The target was the addiction module toxin RelE.

Target sequence: MHTVVETPNFSRNVDKVLGDENYHELIDFLAWNPLAGDEIPGTGGVRKIRIAASGRGKRGGARVVYFHGGIAIPVYLLMIYPKSAQEDITPRERQVLKNLAAVLRKKGKEGK

Starting minibinder sequence: EEEDDSNFEGREELLIAIKEVIVEILRQLGLDKEAAELRQFFRDNRDTMREKQPEIEEKLRKYYAIVEEALR

The two are predicted to dock like this:
Amino acid sequence: MHTVVETPNFSRNVDKVLGDENYHELIDFLAWNPLAGDEIPGTGGVRKIRIAASGRGKRGGARVVYFHGGIAIPVYLLMIYPKSAQEDITPRERQVLKNLAAVLRKKGKEGK
Amino acid sequence: EEEDDSNFEGREELLIAIKEVIVEILRQLGLDKEAAELRQFFRDNRDTMREKQPEIEEKLRKYYAIVEEALR
Repeated sequence: MHTVVETPNFSRNVDKVLGDENYHELIDFLAWNPLAGDEIPGTGGVRKIRIAASGRGKRGGARVVYFHGGIAIPVYLLMIYPKSAQEDITPRERQVLKNLAAVLRKKGKEGK
Repeated sequence: EEEDDSNFEGREELLIAIKEVIVEILRQLGLDKEAAELRQFFRDNRDTMREKQPEIEEKLRKYYAIVEEALR
């Protein structure tokens, strides 16, 4: 089980995309299964996972972008957006994420 | 450029999320001045993030280096 850290940006958007039960299920799932998402190529640990909206009143699924760098490193929830959003992560954005992942790995490696 | 539509755009939200992670790490390391400087930089460029994306990325690189040095 991993510590899960949310950015304020993630927290602001999660209510628009997921209900409370789906939110808690997501957090618990990633705390135990941080490798479940697909690594975004070239980022060194930033992953995306599709979350189906179970239950009532949601418009299909969502995507969650998060970082997982190892057992001693918290899972960082970076973004959530609805599947209908058209924007993909660009090569430039992948480089920015790669740089962040390197920092997070060093933080976890040097001092918990 | 497309419409002046401020809906769910991934690009700016990604940079903001990254800034928030780095700011928190800086604070945990006791580097509150650096954290405040980075937050102020994003505030100053809030309305021009798309046009200034290379500049914002370069600024983030400076703070990546600051964090890495502090963890050394």

Every structure and binding outcome described here came from computation rather than experiment.

The first candidate changed E to I at position 20. In the binder's first helix, E20 had rested against target P8 and N9, hydrogen-bonded to the N9 backbone and formed a salt bridge with R12. Modelling suggested that the substitution greatly hindered recognition of the target. No reliable pose emerged, plausibly because isoleucine could supply neither polar interaction. The start remained the working design.

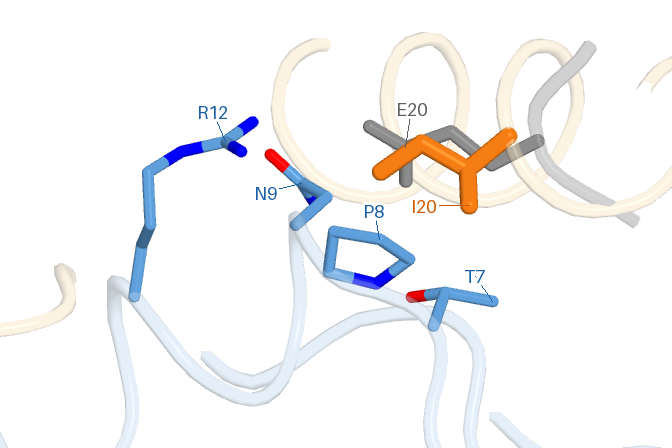
E to I at position 20 near target T7, P8, N9 and R12, with the old side chain gray, the new orange and target residues blue. Here and below, any dashes link polar atoms that lie close in one sampled model; some don't hold up in repeat predictions, and the text doesn't count them.

Next came E to L at position 57, in the third helix, where glutamate had paired with target R92 and touched V96. The predicted effect was to leave binding about as it was. Leucine lay against both residues, so nonpolar contact may have offset the lost salt bridge. It was not kept.

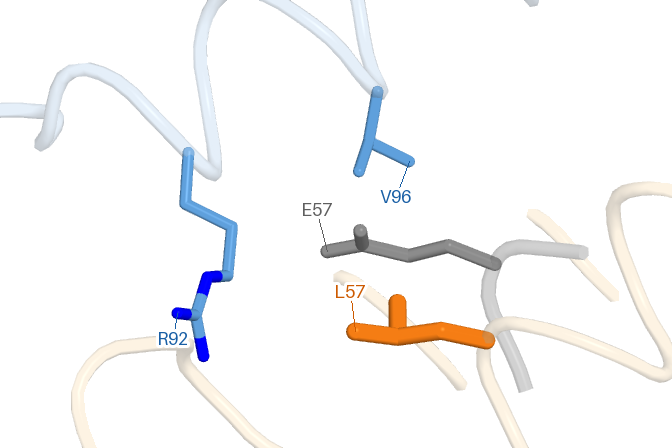
E to L at position 57, beside target R92 and V96.

Another candidate combined Q to R at position 53 with L to N at position 71. Q53 had grazed target R92, while L71 had met target K106, K107 and E110. After these substitutions, the binder was expected to bind much as before, and neither was retained. In a shifted pose, R53 found no lasting partner and N71 only brushed target N99, A102 and V103, suggesting that the old contacts were dispensable.

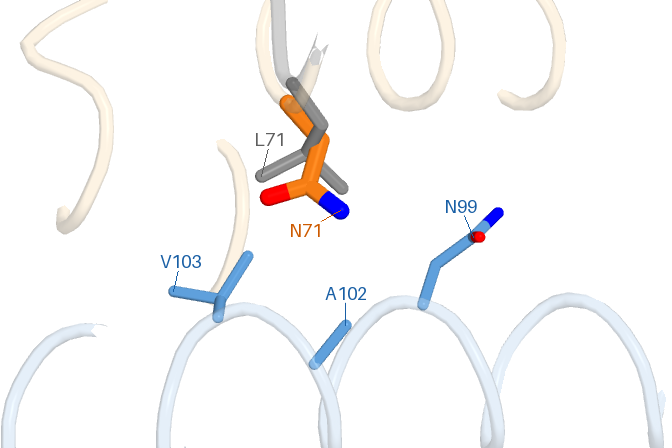
L to N at position 71, near target N99, A102 and V103.

E to N at position 13 was paired with Y to L at position 64. E13 had touched target N9, and Y64 target N99 and V103. This variant was predicted to engage the target far more strongly, and it became the working design. Binder N13 made only slight contact, while L64 added target L100 to tyrosine's partners. Binder L14 also reached target I89, and Q53 hydrogen-bonded to target E93. Leucine may have fitted the nonpolar face of the target helix better, though neither substitution was tested alone.

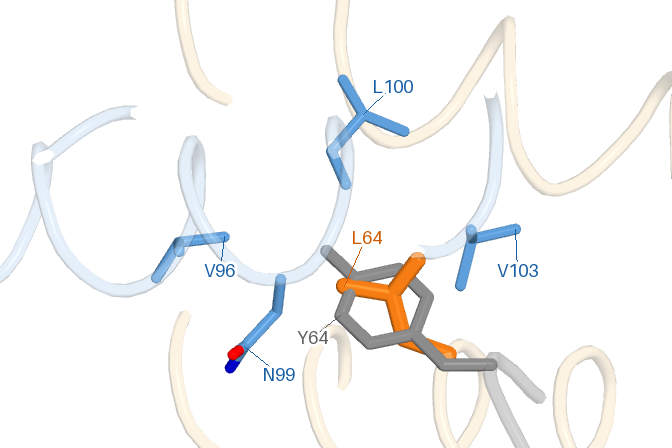
Y to L at position 64, with target V96, N99, L100 and V103.

The next candidate carried L to K at position 14 and A to L at position 17. L14 had nestled among target M79, I89, E93 and L97, and A17 against target N9 and L78. The computed call was far worse. The binder shifted, with K14 forming salt bridges to target E87 and E93, L17 touching target M79, and binder R11 losing its bridge to E93. New charge pairs apparently could not replace the nonpolar fit, although crowding at position 17 may also have mattered.

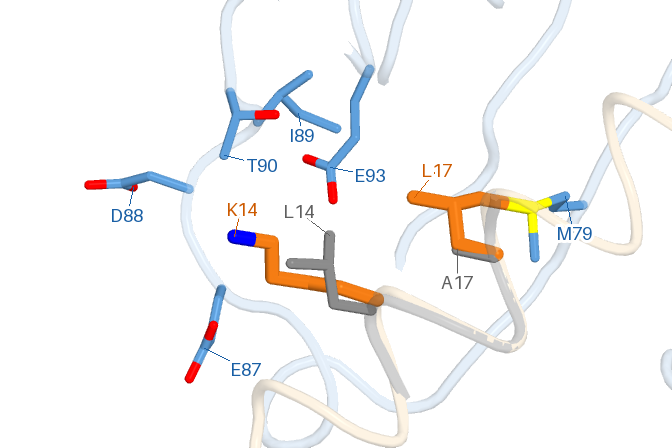
L to K at position 14 and A to L at position 17, with target M79, E87, I89 and E93.

E to S at position 9 altered a loop residue that had no stable target contact. Compared with the working design, it produced roughly equivalent predicted binding and was set aside. Serine also found no partner, which probably explained the result.

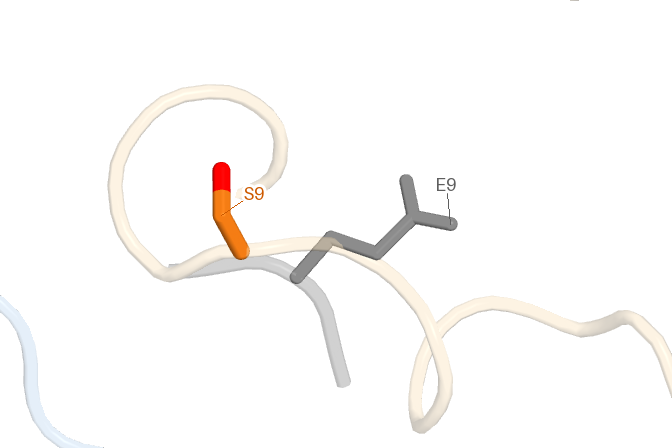
E to S at position 9, with no target residue close enough to draw.

E to A at position 57 removed a glutamate that lay against target R92 and V96, near the like-charged E93. Modelling suggested little effect on recognition, and E57 stayed. Alanine still touched R92, while binder Q53 lost its hydrogen bond. As with leucine earlier, the charge here seemed unnecessary.

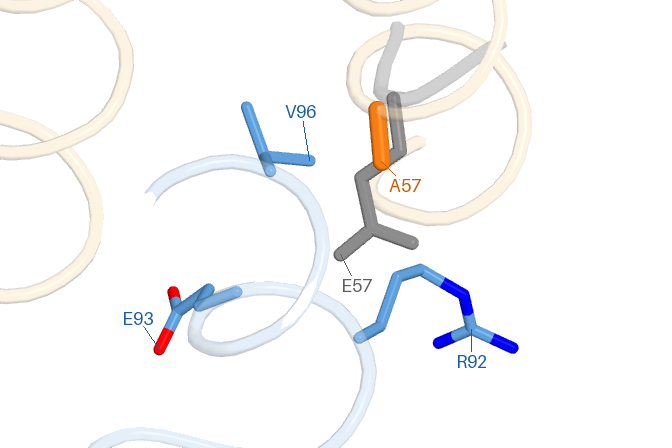
E to A at position 57, near target R92, E93 and V96.

F to Q at position 8 accompanied I to F at position 18. F8 had no regular partner, whereas I18 had sat against target V96, L97 and L100. What the pair did to predicted binding was weaken it sharply. Q8 stayed unengaged, and in a shifted pose F18 traded L100 for target M79 and E93, while binder L14 lost target I89 and L97. The ring may have fitted this patch poorly.

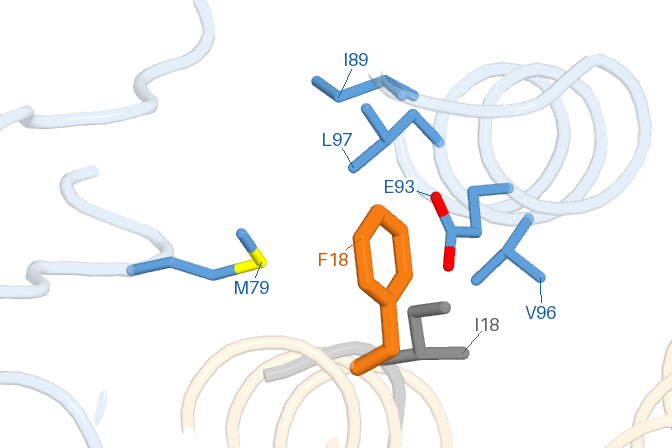
I to F at position 18, among target M79, I89, E93, V96 and L97.

A to V at position 17 and I to M at position 18 followed. Alanine had contacted target N9 and L78, and isoleucine V96, L97 and L100. Afterward, the binder was expected to bind far more loosely. V17 kept alanine's partners, but M18 lost L97, the pose moved, and binder R11 and Q53 lost their bonds to target E93. Either extra bulk or altered shape could have unseated the helix.

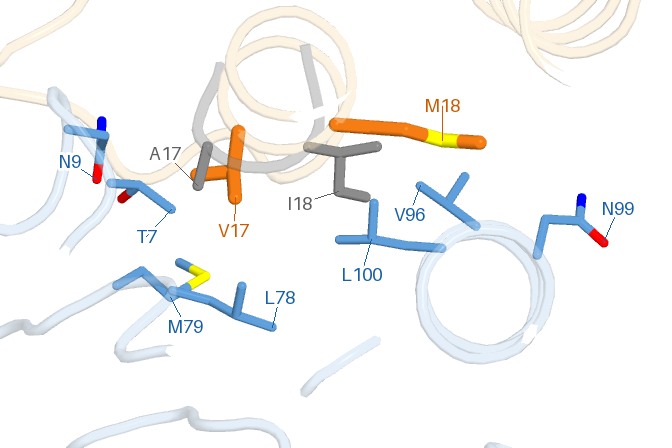
A to V at position 17 and I to M at position 18, with target N9, L78, V96 and L100.

I to W at position 18 was then joined by I to W at position 22. I18 had occupied that same nonpolar patch, while I22 had only skimmed target L100. In the model, this variant engaged the target much less strongly than the working design did. The binder moved, placing W18 on target M79 and L97 and W22 on V96, and binder R11 lost its salt bridge. The rings were probably too bulky for the original arrangement.

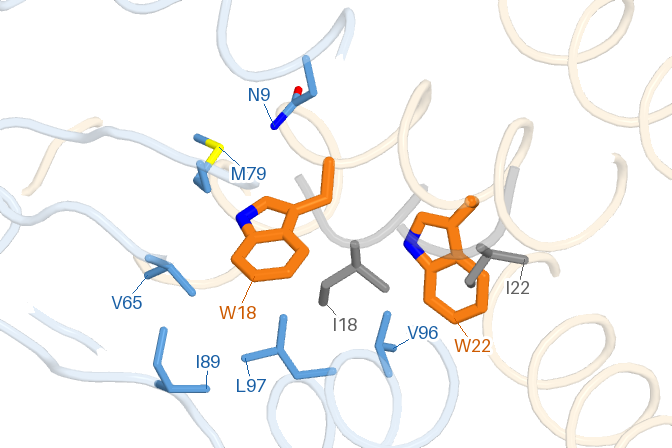
I to W at positions 18 and 22, near target M79, V96 and L97.

F to M at position 8 replaced a loop residue with no persistent target contact. The predicted verdict was no real difference, so F8 remained. Methionine was equally unengaged, consistent with a position outside the interface.

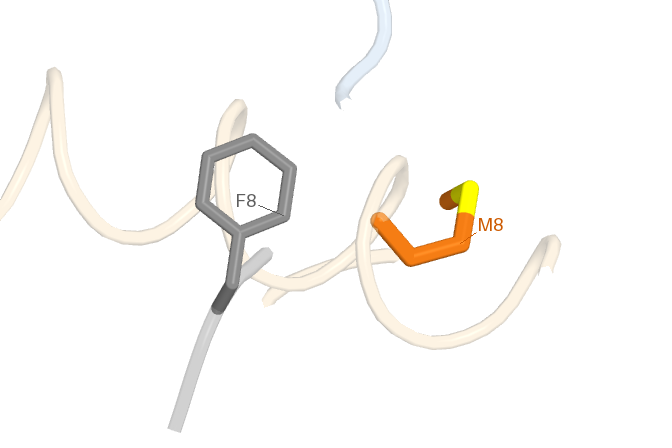
F to M at position 8, with no target residue within drawing range.

N to D at position 7 came with L to D at position 14. N7 had grazed target N13 and K16, and L14 had pressed against target M79, I89, E93 and L97. Relative to the working design, the pair produced far looser predicted binding. No dependable pose was found. Placing a carboxylate among nonpolar residues and beside E93 was the likelier cause, though it was not isolated.

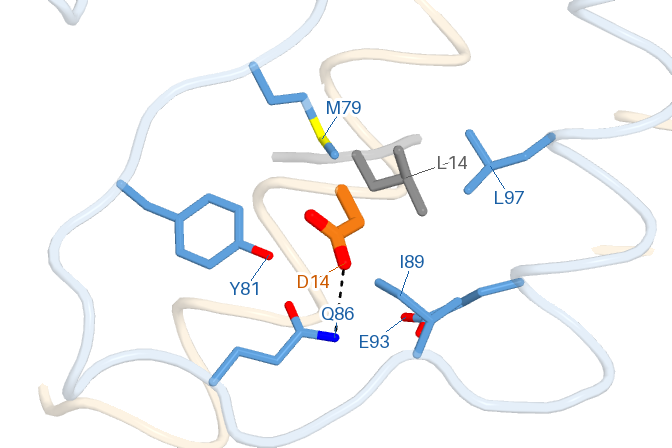
L to D at position 14, among target M79, I89, E93 and L97.

E to S at position 9 returned alongside Q to M at position 53. E9 had lacked a stable partner, while Q53 had hydrogen-bonded to target E93. Modelling suggested that the pair enhanced recognition, and both entered the working design. S9 now hydrogen-bonded to target E87, and binder N13 to target N9, while M53 only brushed E93. Since serine alone had changed little, the gain seemed to need methionine, by itself or in combination.

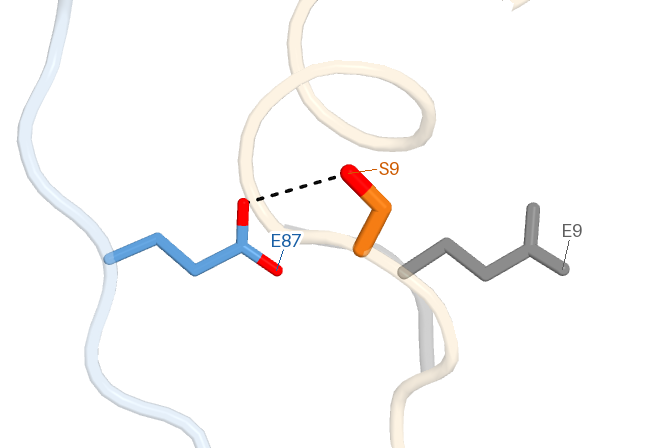
E to S at position 9, beside target E87.

S to N at position 6 was combined with Q to W at position 28. S6 had lightly touched target K16, and Q28 had hydrogen-bonded to target K107. Their computed effect was to leave binding essentially unchanged, and neither was adopted. N6 had no lasting contact, while W28 lay against target K107 and E110, perhaps an even trade for the hydrogen bond.

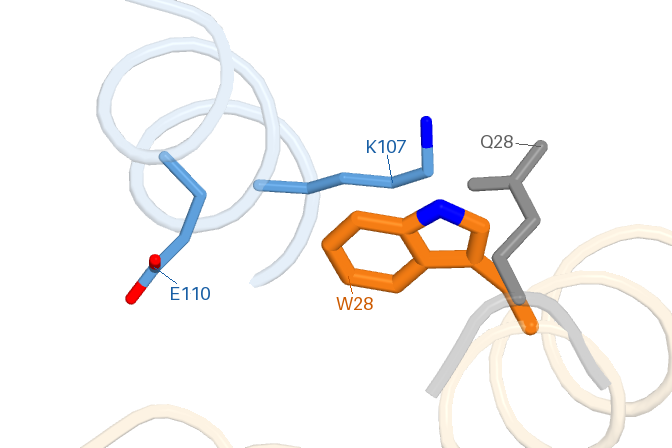
Q to W at position 28, with target K107 and E110.

Another candidate joined I to F at position 18 with L to V at position 64. I18 had contacted target V96, L97 and L100, and L64 target N99, L100 and V103. After both substitutions, the binder was predicted to hold much more loosely. F18 exchanged L97 for N99, V64 kept only V103, and binder L60 lost target V96. An ill-fitting ring, a shortened side chain or both may have spoiled the packing.

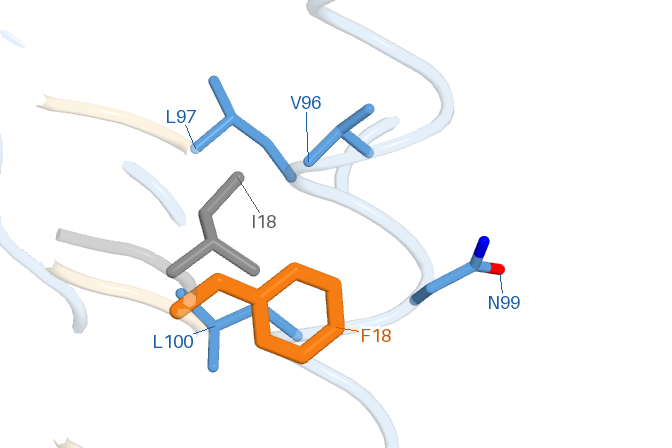
I to F at position 18, beside target V96, L97, N99 and L100.

G to V at position 10 added a side chain early in the first helix, where glycine had scarcely reached target M79 and E87. This variant was predicted to engage the target more strongly than the working design did, and it was carried forward. Valine settled against target M79 and Y81, probably covering nonpolar surface that glycine had left open.

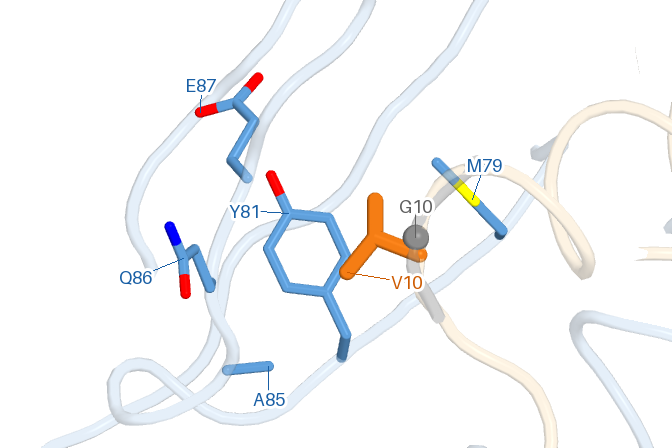
G to V at position 10, near target M79, Y81 and E87.

V to L at position 67 came with R to Q at position 72. V67 had touched target V103, and R72 had sat near the like-charged target K106. The computed call was better, and both were kept. L67 stayed on V103, Q72 grazed target K106 and E110, and binder E68 exchanged a backbone hydrogen bond to K106 for a salt bridge. Relieved repulsion or fuller packing could have helped, as could a distant new hydrogen bond from binder D5 to target N9.

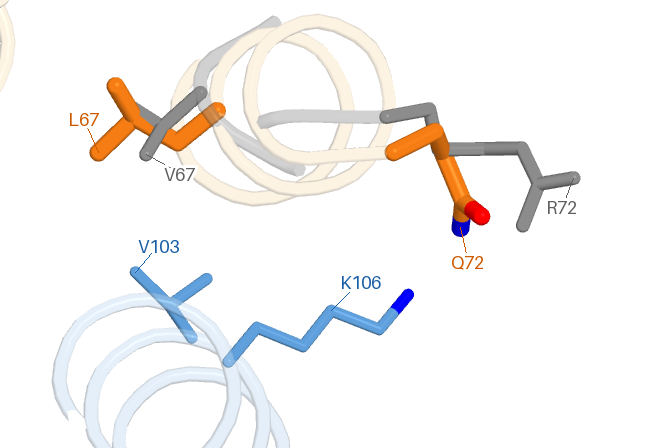
V to L at position 67 and R to Q at position 72, with target V103 and K106.

N to Q at position 13 lengthened a binder side chain that had touched and hydrogen-bonded to target N9. Compared with the working design, it gave about equivalent predicted binding and was not retained. Glutamine only skimmed target N9, N13, M79 and I80, suggesting that the hydrogen bond was not essential.

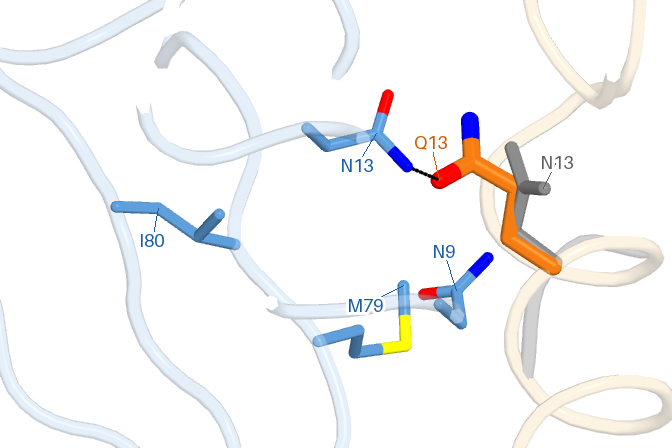
N to Q at binder position 13, near target N9, N13, M79 and I80.

The best design overall carried S9, V10, N13, M53, L64, L67 and Q72. It was predicted to bind far better than the start, with a confidently modelled interface.

Final sequence: EEEDDSNFSVRENLLIAIKEVIVEILRQLGLDKEAAELRQFFRDNRDTMREKMPEIEEKLRKYLAILEEALQ

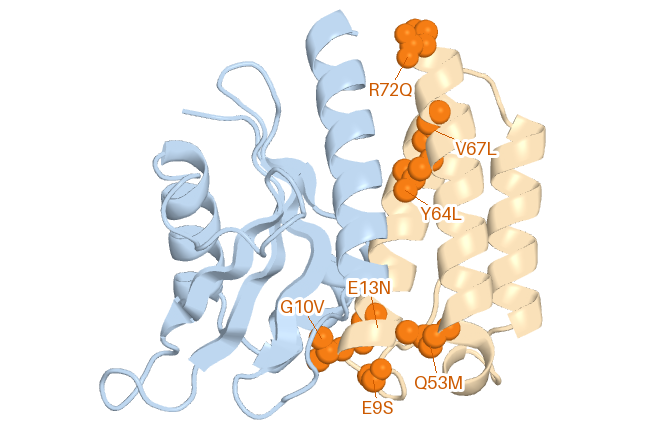
The final complex, with the target pale blue, the binder pale orange and side chains that differ from the start as orange spheres.

The predictions favored a closely fitted aliphatic core on the binder: V10 by target Y81, L14 against M79, I89 and L97, a small A17 by L78, and I18 against V96, L97 and L100. In the third helix, they favored leucines at positions 64 and 67 near target V103, though each arrived with another substitution. Around this core, the preferred design paired binder E20 and D5 with target R12, binder R11 with target E93, and binder E68 with target K106, leaving a neutral side chain at position 72. Binder positions 8, 28, 57 and 71 tolerated change. The choices to avoid, judged mostly from paired substitutions, were a nonpolar replacement for E20, charge at position 14, extra bulk at 17, aromatic rings or methionine at 18, and a side chain shorter than leucine at 64.